# A nanobody against a calcineurin-like phosphoesterase domain-containing protein

The target is a calcineurin-like phosphoesterase domain-containing protein from the fungal family Physalacriaceae, and the sequence shown may be just one of its domains. The binder is a 126-residue nanobody. Every structure and outcome here is computed, not measured.

Target sequence: MADEYIHLATEHGPIHYQLVGVVYFGHSHFTSRYIDPSGTVWFNDGMVQGRRAAHEGHISNLNMLKDPTGKIPDAFIYRWLAA

Starting nanobody: QVQLVESGGGLVQAGGSLRLSCAVSGRTLSSYNMGWFRQAPGKEREFVAGITPVDGRTYVADSAKGRFTISRDNAKNSVYLQMDSLKPEDTALYYCAATRLLIIGRRFYEALMDYWGQGTQVTVSS

Computed backbone of the complex, before any changes:
Amino acid sequence: MADEYIHLATEHGPIHYQLVGVVYFGHSHFTSRYIDPSGTVWFNDGMVQGRRAAHEGHISNLNMLKDPTGKIPDAFIYRWLAA
Amino acid sequence: QVQLVESGGGLVQAGGSLRLSCAVSGRTLSSYNMGWFRQAPGKEREFVAGITPVDGRTYVADSAKGRFTISRDNAKNSVYLQMDSLKPEDTALYYCAATRLLIIGRRFYEALMDYWGQGTQVTVSS
Repeated sequence: MADEYIHLATEHGPIHYQLVGVVYFGHSHFTSRYIDPSGTVWFNDGMVQGRRAAHEGHISNLNMLKDPTGKIPDAFIYRWLAA
Repeated sequence: QVQLVESGGGLVQAGGSLRLSCAVSGRTLSSYNMGWFRQAPGKEREFVAGITPVDGRTYVADSAKGRFTISRDNAKNSVYLQMDSLKPEDTALYYCAATRLLIIGRRFYEALMDYWGQGTQVTVSS
């Protein structure tokens, strides 16, 4: 299970991260999920926005370790939470 | 707002070494994921190595594993790529890139990078 939040200690104080994306790979093809601040997950075929993302539901109800097409995670993407 | 300037490229014989530098200005690099990408003539730009901002975790592409080492010096606001045991297939334009995103996986993706340098040429002769 990917952690939805990451907390790191640094020499400049703590840094907090929130999961915002997952890149999936299988059969020579990438897919991705975006997670908005409310935890709503959207599915996209590919890495680059170029078509409408499909709504999937809340992250708490989804298996983030396998996308809708059966691909597995290649990377988890986090954004820095300011303050 | 963030500027990246690569240096240290040049011509080197196969088996040789080079050290690339990426000077970061405008912001401190301590909060950025920093990476190196390369593009050989006629090929797509590919990931070479990356380093995370906090724990200093590094990622190196399979083609460079055991030969290239990425490091950072926060005091000098710079990132380095030490390239050893160079091969002719390492010939490429090498780019420094940065993002505030934390990427946990096997590599960094160029689509996720926010800032790019202009590149420095590395040419490895046989």

The site consists mostly of strands, including target residues 74 to 79, with neighbouring loops. The nanobody meets it chiefly through CDR3, with further contacts from CDR1 and CDR2. Numbering is sequential along each chain and follows no antibody scheme.

Each step makes one mutation in the reference, which is the best design so far and initially the starting nanobody.

## CDR3 against the loops and strands

The binder's A111 only grazes the target's V48. Would dropping A111L from the panel mean missing a better predicted binder?

No, it is predicted to bind about the same, and the reference stays. Leucine does pack against V48, but this added hydrophobic contact brings no evident gain.

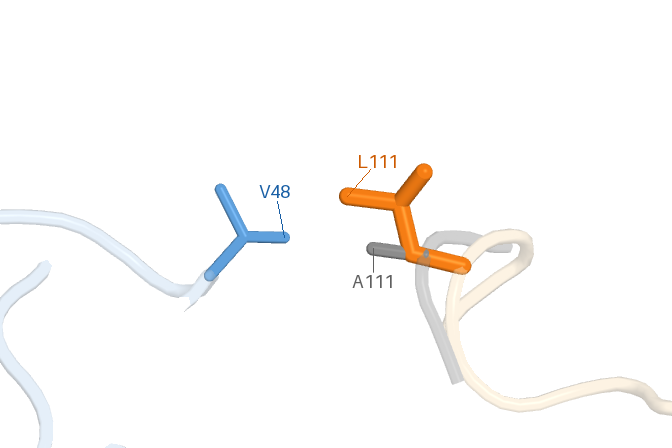
A111L beside target V48, with the old side chain in gray, the new one in orange and the target's residues in blue. Dashes in these pictures mark polar contacts in a single prediction; the text follows the consensus of the predictions, so the two can differ.

The binder's R107 forms a salt bridge with the target's D74. Is R107M expected to increase affinity?

No change is expected, so arginine stays. Methionine makes no stable target contact, while the binder's R106 now packs against D74. That neighbour may compensate, or the salt bridge may contribute little.

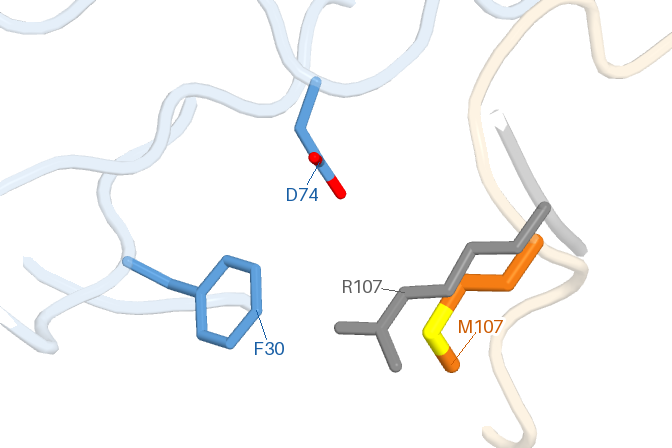
R107M with target F30 and D74.

The binder's L102 lies against the target's Y17 and Y78, and its backbone hydrogen-bonds to that of Y78. Is the L102Q variant predicted to bind worse?

Yes, worse, and it is set aside. Glutamine keeps the same partners and the backbone bond. Its polar amide is probably a poorer match than leucine for the faces of these aromatic rings.

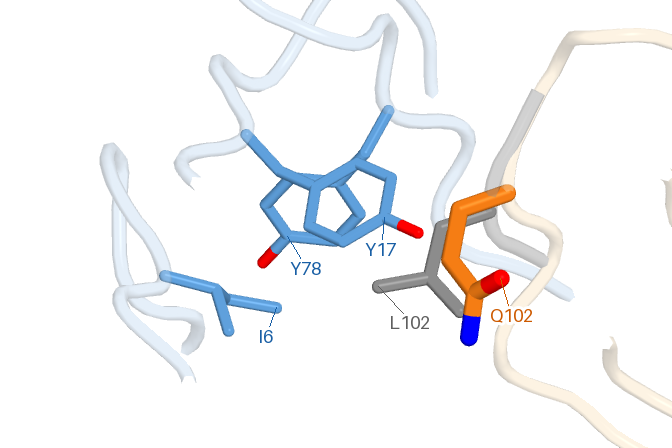
L102Q with target I6, Y17 and Y78.

## CDR1 and the middle of CDR3

The binder's S30, in CDR1, has no consistent contact with the target. Does S30G help or harm predicted binding?

Neither, really, and serine remains. Glycine makes no steady contact either, so the lost side chain seems to have done little for the interface.

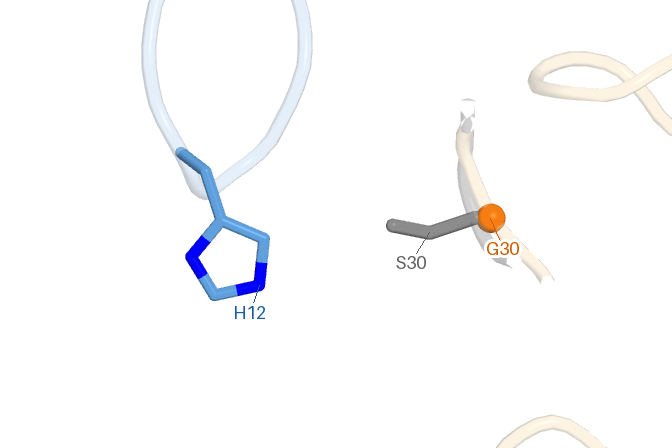
S30G near target H12.

The binder's G105, in CDR3, brushes the target's D74 and A75. Does G105Y push predicted affinity up or down?

Down, and by a lot, so it is discarded. The variant cannot be placed on the target with confidence, which leaves no reliable contacts to read. Perhaps there is no room for the ring, or the loop needs a backbone shape that glycine adopts most easily.

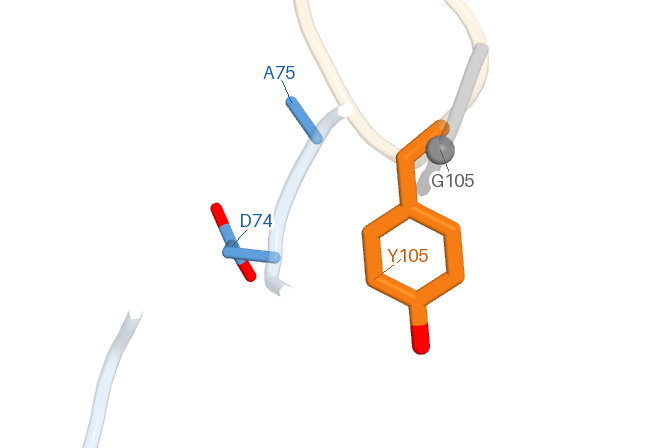
G105Y with target D74 and A75.

Back in CDR1, the binder's S31 rests against the target's W80. Does S31D improve the modelled fit at the interface?

No, predicted binding is essentially unchanged, and serine stays. Aspartate loses steady contact with the target at no apparent cost, suggesting that this touch on W80 is dispensable.

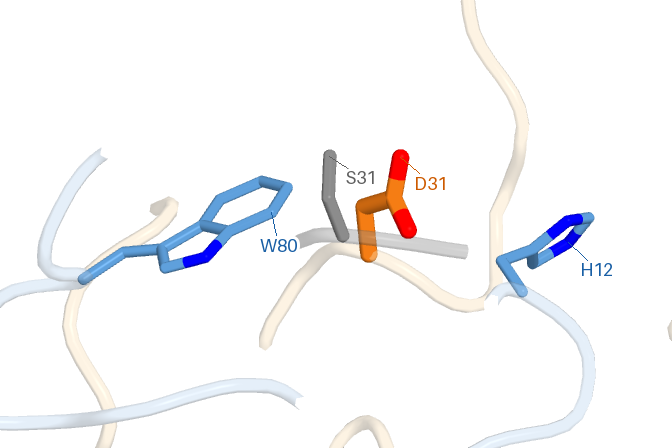
S31D with target H12 and W80.

The binder's G105 still sits lightly against target D74 and A75. Would leaving out G105V mean missing a better predicted binder?

No, drop it, because predicted binding declines sharply. Again the computed placement is uncertain. Valine is much smaller than tyrosine, so the difficulty seems to extend beyond large rings, although its branching also restricts the backbone.

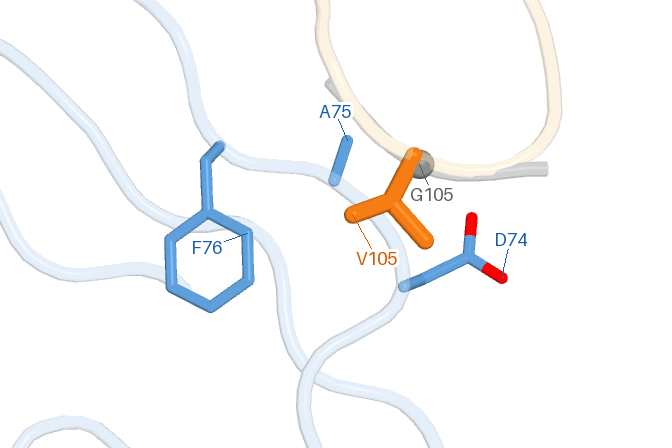
G105V with target D74, A75 and F76.

The binder's I104 makes a backbone-to-backbone hydrogen bond with the target's F76 and packs against Y78. Is I104L expected to raise affinity?

Yes, an increase is expected, and this variant becomes the reference. Leucine keeps both interactions, and the binder's adjacent I103 gains contact with target I77. Moving the side chain's branch one carbon farther from the backbone may let this stretch settle more snugly along the target strand.

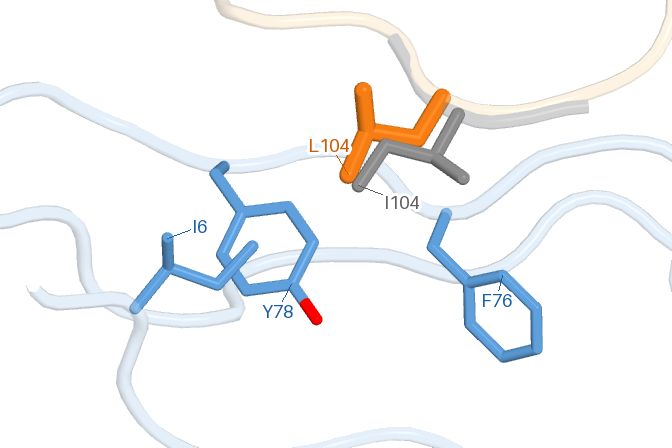
I104L with target I6, F76 and Y78.

In this reference, the binder's L102 still packs against target Y17 and Y78 and bonds to the Y78 backbone. Is the L102M variant modelled as a weaker binder?

Yes, weaker, so leucine stays. Methionine preserves those contacts, but the binder's R106 loses a backbone hydrogen bond with target D74. Hydrophobicity alone appears insufficient here, and a flexible, unbranched chain may hold the loop less firmly.

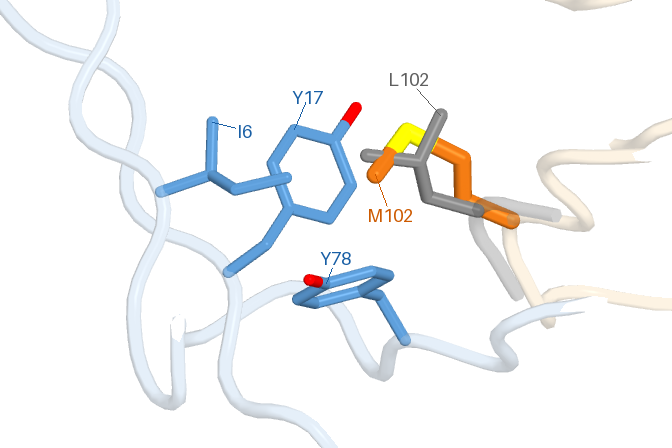
L102M with target I6, Y17 and Y78.

The binder's G105 makes only glancing contact with target D74 and A75. Does G105K help or harm predicted binding?

It harms it greatly and is not kept. Lysine packs against target D74, A75 and F76, but the binder's I103 loses its contact with I77, and its R107 loses the salt bridge to D74. Aromatic, branched and charged replacements all fare badly, suggesting that a side chain here disturbs how the loop sits, even when it finds contacts of its own.

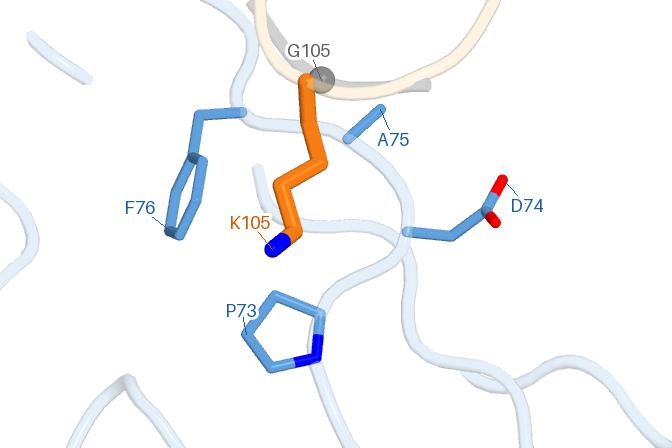
G105K with target P73, D74, A75 and F76.

## CDR2 and the surfaces around target L8, Y17 and V48

The binder's D55, in CDR2, has no stable target contact. Does D55L move predicted affinity up or down?

In neither direction, it seems, and aspartate is retained. Leucine packs against the target's L8, a chemically reasonable pairing, but the contact may be too peripheral to matter.

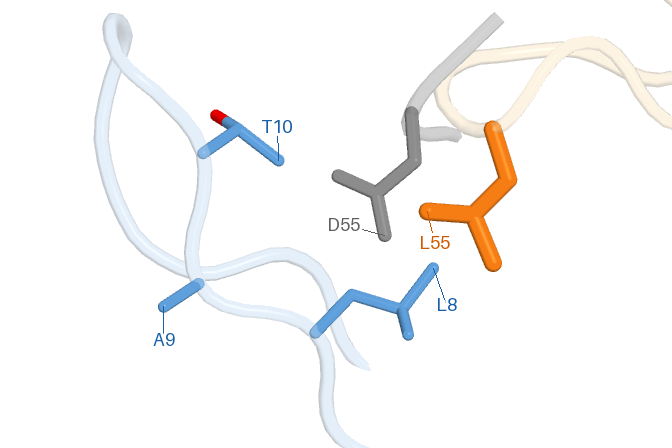
D55L with target L8, A9 and T10.

The binder's L102 packs against target Y17 and Y78 while pairing with the Y78 backbone. Does L102Y improve complementarity in the modelled complex?

Yes, predicted binding improves, and the reference now carries I104L+L102Y. Tyrosine keeps leucine's contacts and also reaches target I6. Elsewhere, the binder's D55 gains contact with L8, while its I103 and L104 stop packing against I77 and Y78, respectively. A broad, rigid ring probably covers this aromatic and aliphatic patch well enough to outweigh those losses.

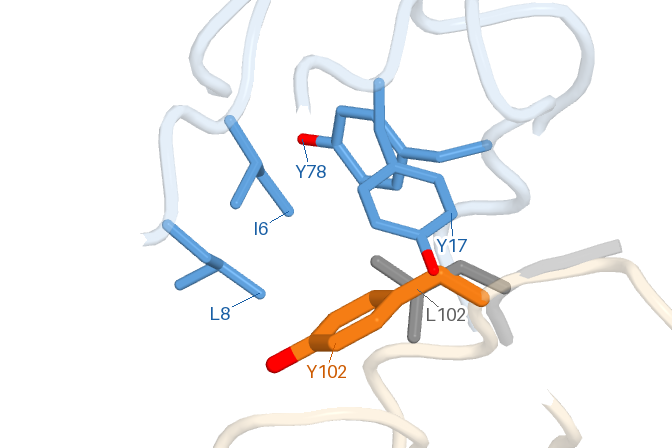
L102Y with target I6, L8, Y17 and Y78.

In the current reference, the binder's A111 has no steady target contact. Would dropping A111P mean missing a better predicted binder?

Yes, keep it. It is predicted to bind better and joins the reference. Proline packs against target V48, and the binder's I103 regains I77 as its D55 loses L8. Leucine also reached V48, in an earlier reference, without benefit, so proline's advantage may lie in stiffening the loop in a suitable shape.

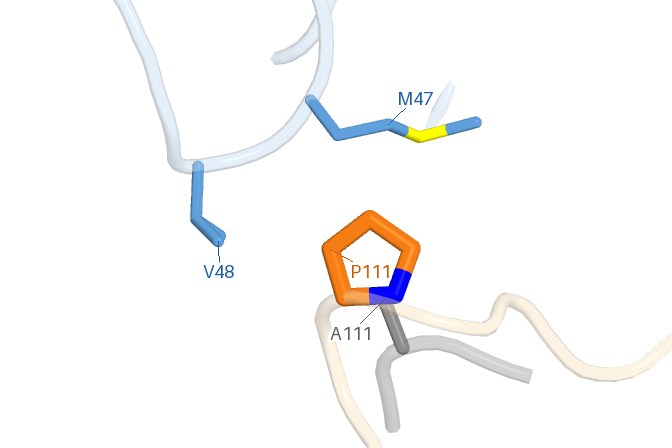
A111P with target M47 and V48.

The binder's S31 now only skims the target's W80. Is S31Y expected to increase affinity?

No change is expected, and the reference stands. Tyrosine packs against target I15 and W80, and the binder's D55 touches L8 again. With neither aspartate nor tyrosine making a clear difference, position 31 appears to be a tolerant edge of the interface.

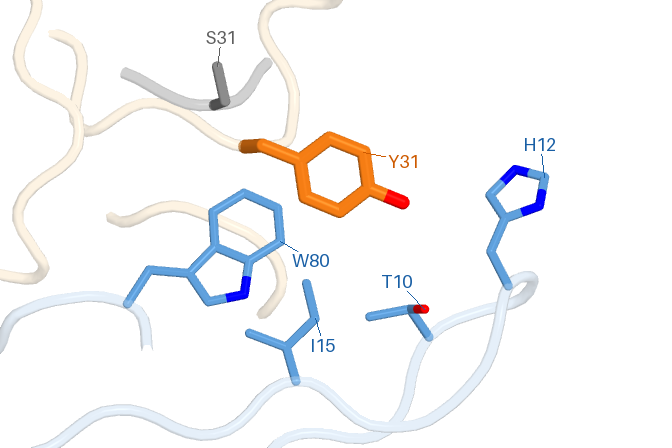
S31Y with target T10, H12, I15 and W80.

## Side chains along CDR3

In this comparison, the binder's Y102 contacts target I6, L8, Y17 and Y78, and its backbone bonds to Y78. Is the Y102G variant predicted to bind worse?

Yes, far worse, so tyrosine stays. The backbone hydrogen bond survives, but all the packing at this position disappears. The bond alone evidently cannot make up for leaving the patch uncovered, and glycine may also loosen the loop.

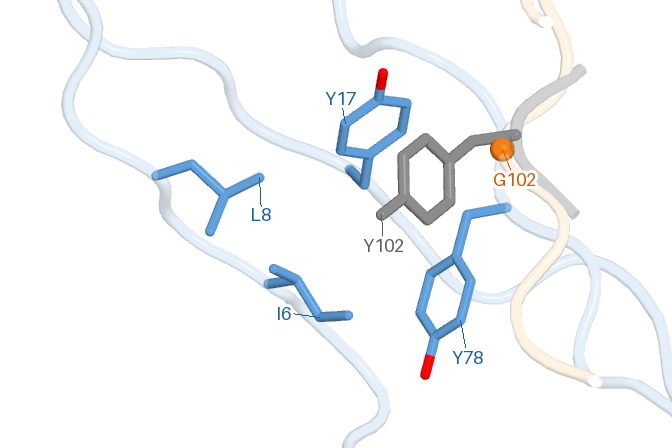
Y102G with target I6, L8, Y17 and Y78.

The binder's F108 makes no consistent contact with the target. Does F108L help or harm predicted binding?

It helps, and the mutation enters the reference. Leucine has no steady target contact either, and the only new contact is between the binder's D55 and target L8. That contact also appeared with S31Y without benefit, so the contacts do not explain the gain. An effect on CDR3's own packing is possible.

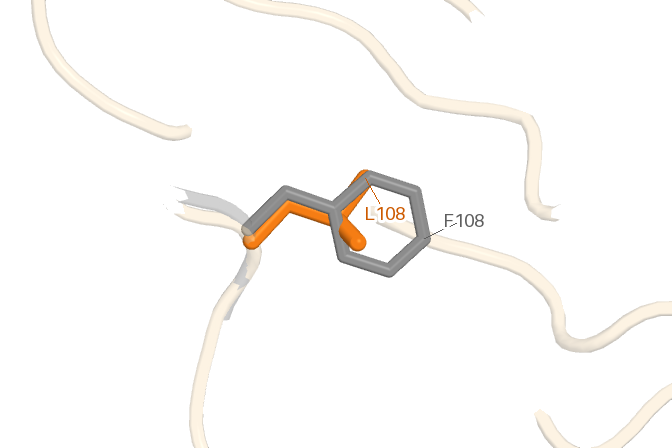
F108L, with no target residue close enough to be drawn.

The binder's L101 packs against the target's I77 and R79. Does L101W shift predicted affinity up or down?

Neither way, apparently, and leucine remains. Tryptophan keeps both partners and adds target V20, but the binder's Y109 loses M47 and its P111 loses V48. The larger ring may be trading contact on the strands for contact with the loop.

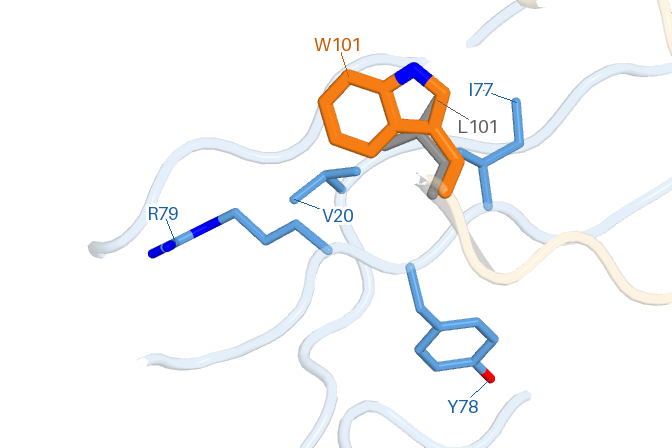
L101W with target V20, I77, Y78 and R79.

The binder's Y102 packs against target I6, Y17 and Y78, with its backbone bonded to Y78. Does Y102T improve the modelled fit?

No, predicted binding worsens greatly, and tyrosine is kept. Threonine holds the backbone bond but packs only against Y17. The binder's V54 and D55 lose L8 and its I103 loses I77, while its S31 and V54 gain W80 and its L104 gains Y78. This short, polar side chain probably leaves the patch underfilled and lets the nanobody shift.

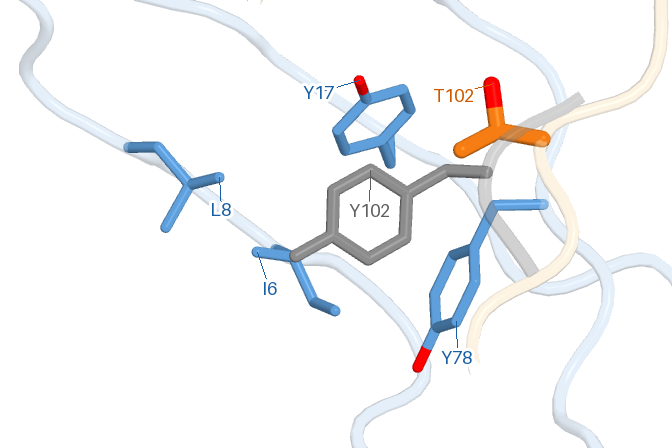
Y102T with target I6, L8, Y17 and Y78.

## What the target wants

The best design carries L102Y+I104L+F108L+A111P. It is predicted to bind far better than the starting nanobody, and its interface is modelled with confidence.

Final nanobody: QVQLVESGGGLVQAGGSLRLSCAVSGRTLSSYNMGWFRQAPGKEREFVAGITPVDGRTYVADSAKGRFTISRDNAKNSVYLQMDSLKPEDTALYYCAATRLYILGRRLYEPLMDYWGQGTQVTVSS

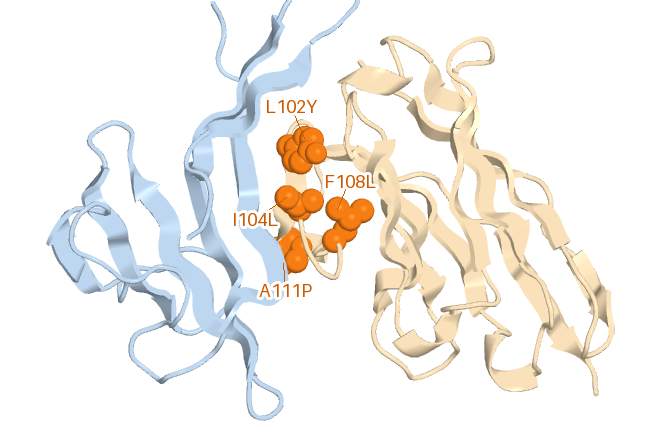
The whole final complex, with the target in pale blue, the binder in pale orange and the side chains that differ from the start as orange spheres.

The predictions favor a CDR3 that lies along the target's strand, with backbone hydrogen bonds from binder Y102, L104 and R106 to target Y78, F76 and D74, respectively. At binder position 102 they favor a broad aromatic side chain covering target I6, Y17 and Y78. Tyrosine does better than leucine, which does better than glutamine or methionine, while glycine and threonine fall far below tyrosine.

Around it, they favor leucine over isoleucine at binder position 104, glycine at 105, leucine over phenylalanine at 108, and proline at 111 against target V48. The binder's L101, I103 and L112 supply hydrophobic packing on target I77. Its Y109 lies against target V23, F30, M47 and A75 and hydrogen-bonds to D74, and its V54 touches L8 and I15. Of these five binder residues only L101 is varied, so the needs of the others remain untested.

The predictions show little to gain from the replacements tried at binder positions 30, 31, 55 and 101, or to lose from removing the R107 salt bridge in the starting design. Above all, they favor avoiding a small side chain at 102 and keeping position 105 free of a side chain.